Nanobody design against a Halomonas winged helix-turn-helix protein

Target sequence: MKKRFVAPLTEPEQQTLTSAYHHGEKRALRRRAHAILLSDQGHTINQISEILQVRRDAVSRWFKQWEVSGFDGLIHSRPSVTKRTGDGNGHTSV

Starting nanobody, numbered sequentially along the chain: QVQLQESGGGLVQAGGSLRLSCAASGRTGDLYLMAWFRQTPGKEREFVAAITWRSGFTLYADSVKGRLTISRGNAKNTVSLQMNVLKPDDTAVYYCAAVFSYDGPKEVYWGQGTQVTVSS

The predicted pose of the binder on its target:
């Protein structure tokens, strides 16, 4: 499988995401910000899915939303599944 | 070339207020995020607040929440930091940062800083 990571974060982005992860009002924002930070730290989508207990396709969608819209993509994203589905079916197509 | 200029710093009594401003010049499009940081001598630079440029969504460090307010200013590519109920611990050099480009390589620019001193 191709390993996908977010582009390297700038210091302002890293600190703003850290604030969103720790202090974001909505759980969804906190989780999505955490996912982006984990990717910047070198975690794969599979590892992030395991850490956050969400589907791999949700993580992949959050990365795309981040790439296209930055923070707006994390703030206005659709609710995600809170738990993994298990055996490898759940990634999104491009 | 992009340049950031902070203004509004100074000396103020504890409990007082200041309004900082930062203007980014030399580029008019693709502004994505503006943020304030602060630093005291001998310490690492500390995040204070950020605002997303398109949506105006704001985020704050826990230490300043409820006292400081980041907003877009009236002039182009200007951010303000309204600082209320200031404490001696808020004494620092305040730096503005701007991040340009939503997609592709991001470019970060920093200002030279403005001193805020809060006397007890």
């Amino acid at each position: 499988m191709k390993k996908r990571f977010v582009a390297p974060l700038t210091e302002p982005e890293q600190q703003t995401l850290t604030s969103a992860y720790h202090h974001g009002e909505k759980r969804a924002l906190r989780r999505r910000a955490h996912a982006i930070l984990l990717s910047d730290q070198g975690h794969t989508i599979n590892q992030i899915s395991e850490i956050l207990q969400v589907r791999r396709d949700a993580v992949s969608r959050w990365f795309k939303q981040w790439e296209v819209s930055g923070f707006d993509g994390l703030i206005h994203s659709r609710p995600s599944v809170t738990k993994r589905t298990g055996d490898g079916n759940g990634h999104t197509s491009v | 070339q992009v340049q950031l200029q902070e203004s509004g710093g100074g000396l103020v009594q504890a409990g007082g207020s200041l309004r900082l401003s930062c203007a980014a010049s030399g580029r008019t499009g693709d502004l994505y995020l503006m943020a304030w940081f602060r630093q005291t001598p001998g310490k690492e630079r500390e995040f204070v607040a950020a605002i997303t440029w398109r949506s105006g969504f704001t985020l704050y460090a826990d230490s300043v929440k409820g006292r400081l307010t980041i907003s877009r200013g009236n002039a182009k590519n200007t951010v303000s930091l309204q600082m209320n109920v200031l404490k001696p611990d808020d004494t620092a050099v305040y730096y503005c940062a701007a991040v340009f480009s939503y997609d592709g390589p991001k470019e970060v620019y920093w200002g030279q800083g403005t001193q805020v001193t809060v006397s007890s």

All structures and outcomes here are computed predictions, and real binding may differ.

1. With T52S and S55L in CDR2, the variant ranks higher than the starting design and becomes the reference. Ser55 had hydrogen-bonded to the target's Asp72. Ser52 now takes that role while staying against target Phe71, and Leu55 bonds to Asp72 through the backbone and extends over target Ile75 and His76. The pair probably helps by adding nonpolar contact while keeping the aspartate satisfied.

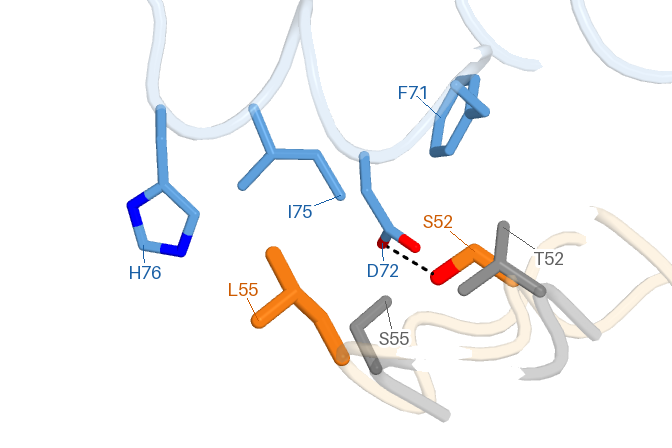
T52S and S55L beside target Phe71, Asp72, Ile75 and His76, with old side chains gray, new ones orange and target residues blue. In every panel, a dashed line is a polar contact in that particular model; the discussion ignores those that don't recur across predictions.

2. V99Q and V108S in CDR3 put the variant far lower than the reference. Val99 lay against the target's Pro12 and Glu13, whereas Gln99 leaves the proline and hydrogen-bonds to target Thr10 and Glu13. Ser108 meets Thr10 and Pro12 as the valine did, but offers less nonpolar surface. The new bonds seem a poor exchange for hydrophobic cover on the proline ring.

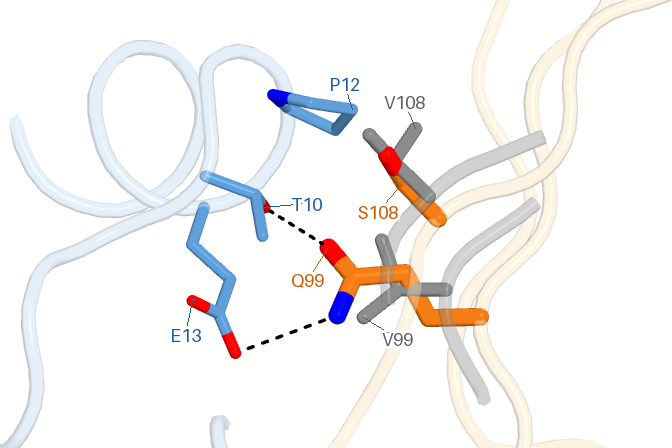
V99Q and V108S with target Thr10, Pro12 and Glu13.

3. The variant carrying L55R and F57M ranks lower. Arg55 keeps the backbone bond to the target's Asp72 but gains no salt bridge and gives up Ile75. Met57 retains target Phe71 and Ile75 but loses Leu29. Both mutations thin the contact with this hydrophobic patch, so either could be responsible.

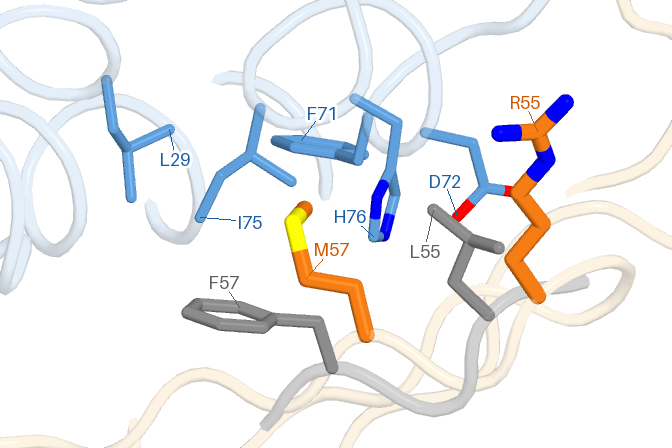
L55R and F57M near target Leu29, Phe71, Asp72, Ile75 and His76.

4. F57I on its own ranks lower than the reference. Phe57 spans the target's Leu29, Phe71 and Ile75, while Ile57 reaches only Ile75, and the binder's Ser52 also slips off Phe71. Hydrophobicity alone appears insufficient here, since a short, branched side chain covers less of the patch than a flat ring.

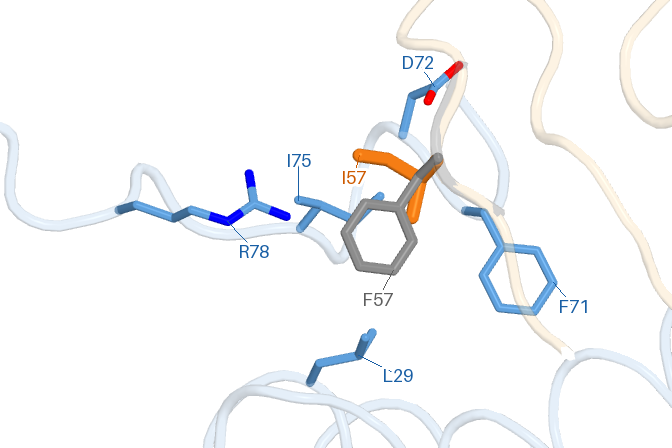
F57I among target Leu29, Phe71, Asp72, Ile75 and Arg78.

5. Combining L33M, F57L and A97M gives a variant that ranks far lower. It cannot be placed reliably on the target, so its contacts are unknown. In the reference, Leu33 of CDR1 rests on target Pro12, Glu13 and Thr16, Phe57 covers the hydrophobic patch, and Ala97 of CDR3 only grazes Pro12. Methionines might crowd the proline, and losing the ring might add to the cost.

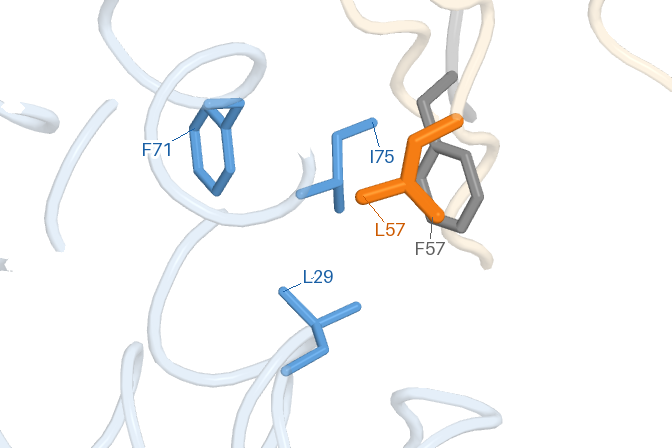
F57L with target Leu29, Phe71 and Ile75.

6. With F57Y, the variant ranks higher and becomes the reference. Tyr57 covers the target's Leu29, Phe71 and Ile75 just as phenylalanine did, while framework Phe47 loses its contact with target Thr16. The ring evidently still fits, but no hydrogen bond appears for the hydroxyl, and the contacts leave the gain unexplained.

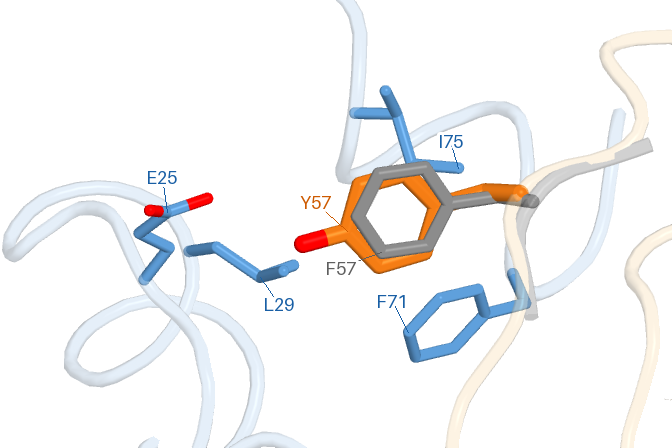
F57Y beside target Glu25, Leu29, Phe71 and Ile75.

7. L33K ranks far lower. The variant has no dependable position on the target, where Leu33 had sat against Pro12, Glu13 and Thr16. Although lysine could in principle pair with the glutamate, this site probably needs a nonpolar side chain of leucine's shape, and enclosing a charge would be costly.

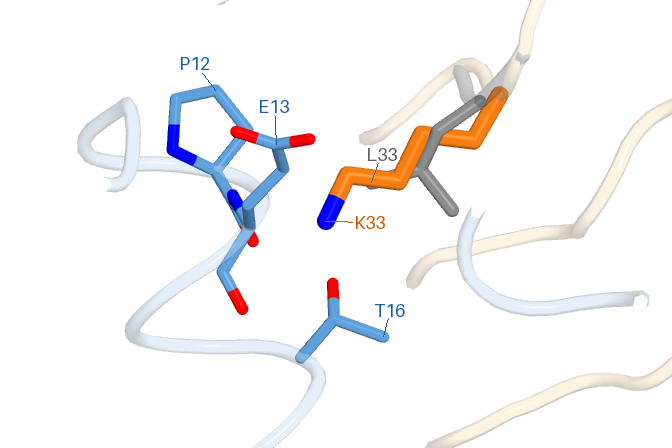
L33K, with the variant laid onto the earlier design's pose, near target Pro12, Glu13 and Thr16.

8. Y32S, F100L and S101L leave the ranking about level, and the reference stays. Ser32 only brushes the target's Ser69 and Gly70, where Tyr32 had rested, while Leu101 newly meets target Val68 and Ser69. Position 100 has no lasting contact with either side chain. The binder's Lys106 gains a salt bridge to target Glu13, and its Trp110 leaves Glu11, so gains and losses may cancel.

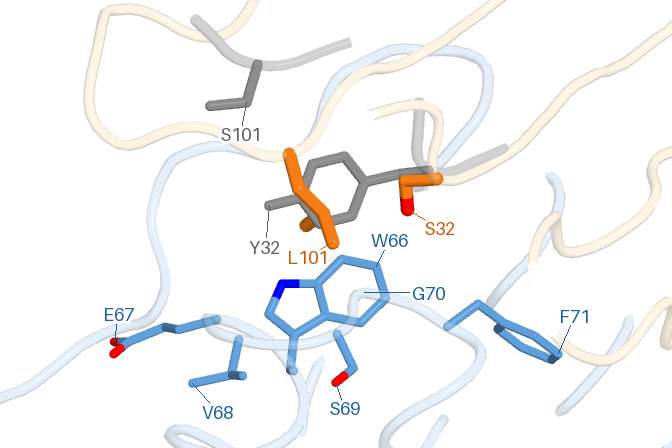
Y32S and S101L along target Trp66, Glu67, Val68, Ser69, Gly70 and Phe71.

9. S52G, R54G and G56S, all in CDR2, rank far lower. Gly52 loses the serine's hydrogen bond to the target's Asp72 and its contact with Phe71. Gly54 preserves the backbone bond to Asp72, and Ser56 loses the glycine's marginal contact with it. The missing Ser52 hydroxyl is a plausible cause, as is a more flexible loop, but neither is isolated.

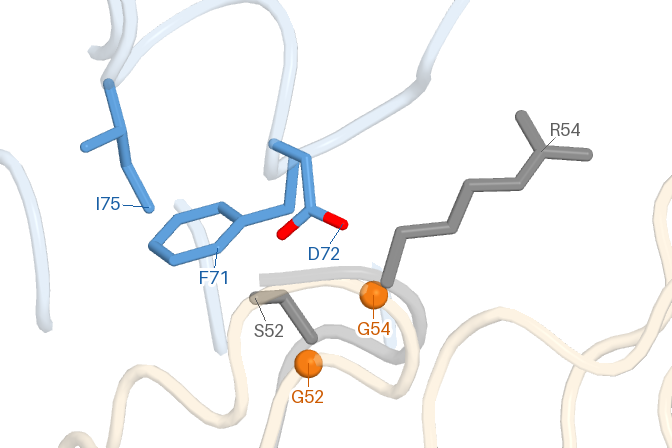
S52G and R54G near target Phe71, Asp72 and Ile75.

10. The variant with G56S, F100L and K106R ranks higher and is the new reference. Lys106 only skimmed the target, whereas Arg106 forms a salt bridge with target Glu13 and hydrogen-bonds to the backbone of Trp66 and Glu67. Arginine's broad guanidinium group can serve several acceptors at once. Ser56 and Leu100 make no lasting target contact, so Arg106 is the likeliest contributor, though the three mutations arrive together.

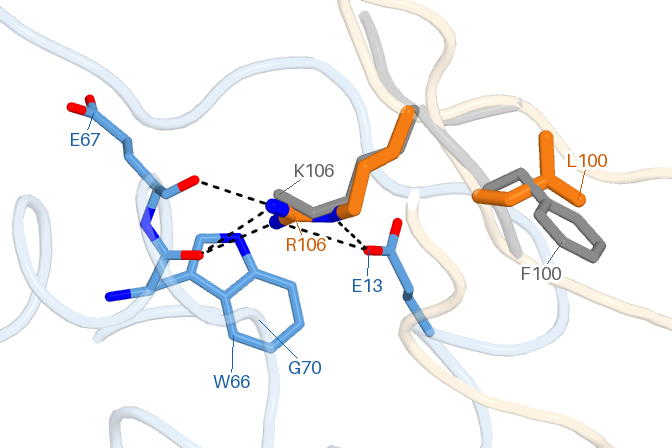
K106R and F100L with target Glu13, Trp66, Glu67 and Gly70.

11. L59V in CDR2 ranks about the same as the reference and is not kept. Val59 holds the target's Thr16 and Ser19 but no longer reaches Ala20 or Phe71. The binder's Ala50, Asp62 and Trp110 also shed contacts. That these losses cost so little suggests some latitude in side-chain size here.

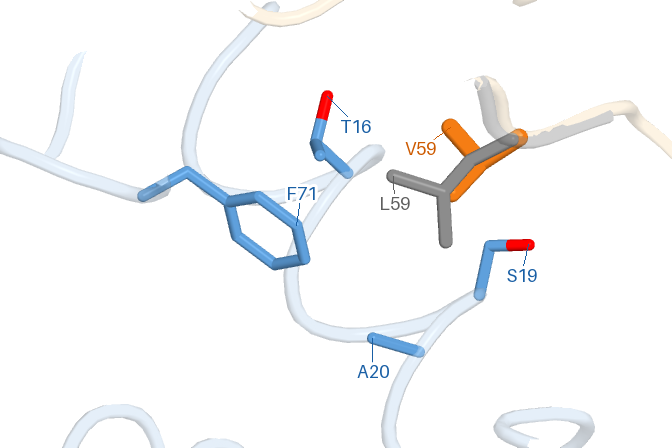
L59V against target Thr16, Ser19, Ala20 and Phe71.

12. Y32R together with Y57L ranks lower. Arg32 stays against the target's Ser69 and adds a hydrogen bond to the Val68 backbone. Leu57 keeps target Leu29 and Ile75 but loses Phe71, and the binder's Arg106 lets go of the Trp66 and Glu67 backbone. The decline could come from the missing ring, the disturbed arginine or both.

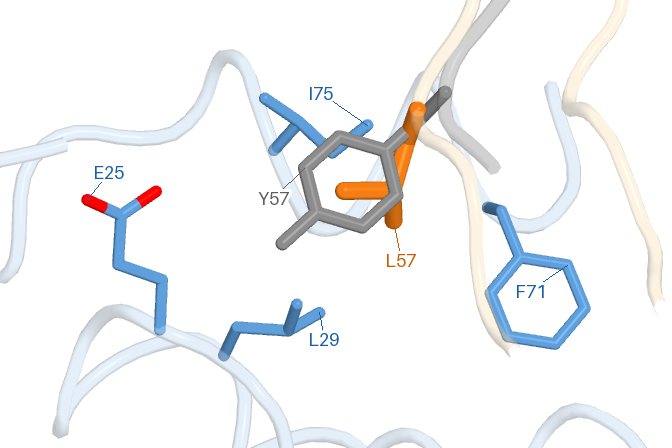
Y57L near target Glu25, Leu29, Phe71 and Ile75.

13. Making R106I alone sends the variant far lower. Ile106 leans on the target's Thr10 but cannot reproduce the salt bridge to Glu13 or the bonds to the Trp66 and Glu67 backbone. The binder's Tyr32 shifts from Ser69 to hydrogen-bond with Glu13, without making up the difference. This supports a need for a long, positively charged donor at position 106.

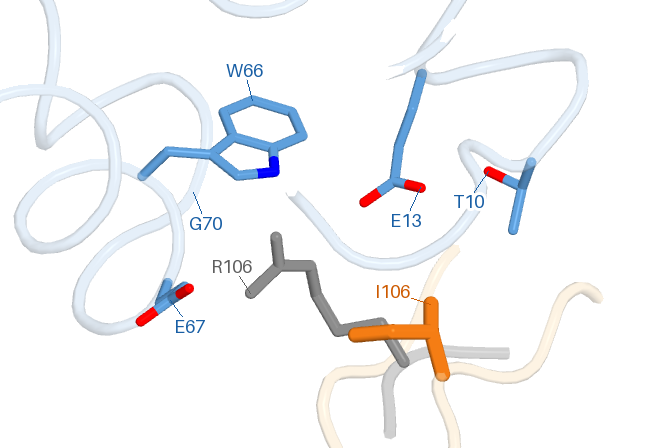
R106I with target Thr10, Glu13, Trp66, Glu67 and Gly70.

14. Y32H, Y57W and V99S together rank far lower. His32 has only a glancing contact with the target's Ser69, where Tyr32 had rested. Trp57 retains target Ile75 but loses Leu29 and Phe71, so a larger ring need not cover more. Ser99 leaves target Pro12 and hardly meets Glu13, and the binder's Arg106 again loses its bonds to the target backbone. With so much lost, no single mutation can be blamed.

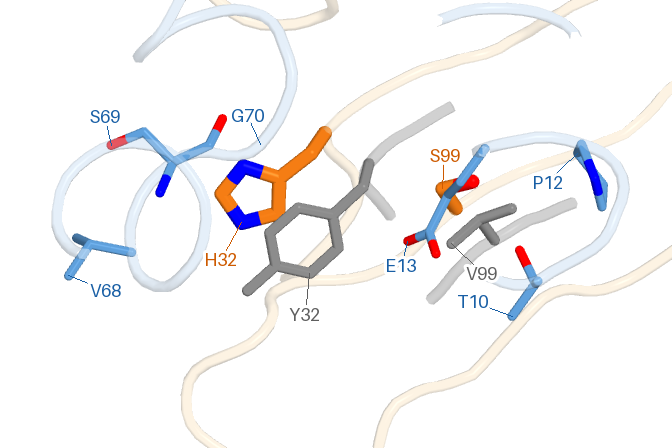
Y32H and V99S near target Thr10, Pro12, Glu13, Val68, Ser69 and Gly70.

15. With E107S in CDR3, the variant ranks lower. Glu107 only grazes the target's Thr10, and Ser107 has no persistent contact, while the binder's Tyr32 gains contacts with target Glu13 and Gly70. These changes do not account for the drop. The glutamate may help shape the loop that carries Arg106.

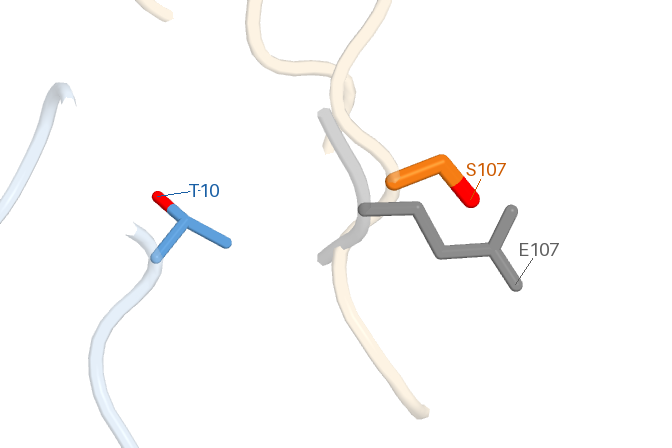
E107S beside target Thr10.

16. L33A plus Y57W ranks far lower. No reliable arrangement of the complex emerges. Alanine is probably too small to replace Leu33 against the target's Pro12, Glu13 and Thr16, and tryptophan covered less of the Leu29, Phe71 and Ile75 patch than tyrosine in variant 14. Either or both may undo the fit.

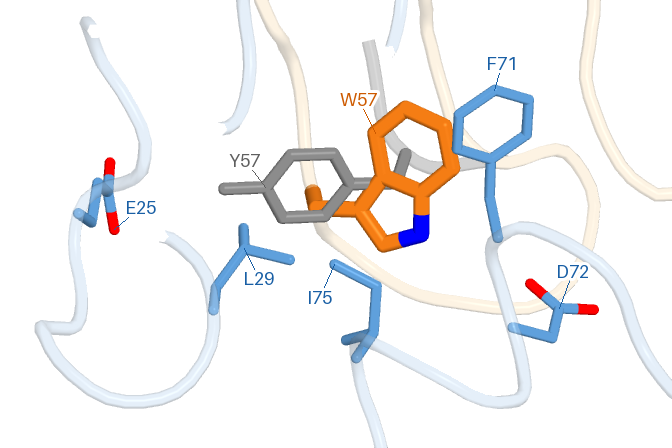
Y57W among target Glu25, Leu29, Phe71, Asp72 and Ile75.

The best design overall is variant 10, which carries T52S, S55L, G56S, F57Y, F100L and K106R. It ranks far higher than the starting design, and its interface is predicted with confidence.

Final sequence: QVQLQESGGGLVQAGGSLRLSCAASGRTGDLYLMAWFRQTPGKEREFVAAISWRLSYTLYADSVKGRLTISRGNAKNTVSLQMNVLKPDDTAVYYCAAVLSYDGPREVYWGQGTQVTVSS

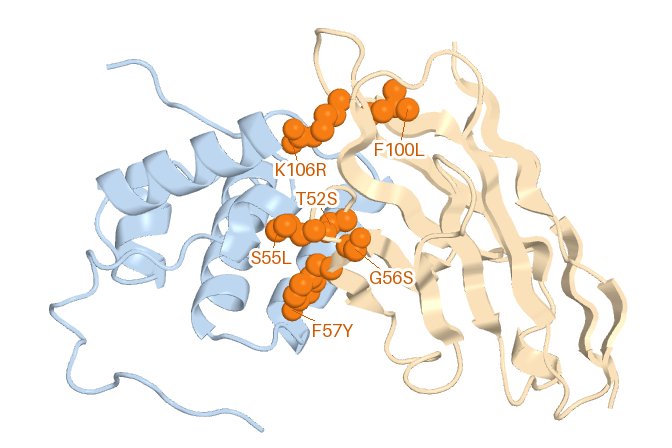
The whole final complex, with the target pale blue, the binder pale orange and side chains that differ from the start as orange spheres.

Against this target, the predictions favor nonpolar cover on two patches, with polar anchors alongside. Around target Pro12 and Thr16, they favor Leu33 and the valines at binder positions 99 and 108. Framework Phe37 and Trp110 also meet the proline and Arg45 pairs with target Glu11, though none of these is varied. Across target Leu29, Phe71 and Ile75, position 57 does best with tyrosine, followed by phenylalanine, with Leu55 extending the cover to His76. The favored anchors are a small hydroxyl at binder position 52 for target Asp72, and arginine at 106 for target Glu13 and the backbone of Trp66 and Glu67. Binder position 59 accepts leucine or valine.

The predictions argue against a charge at binder position 33, a short aliphatic side chain at 57 or 106, and serine in place of Glu107. Judging only from combined mutations, they also discourage alanine or methionine at 33, methionine or tryptophan at 57, polar replacements for the CDR3 valines, arginine at 55 and added glycines in CDR2.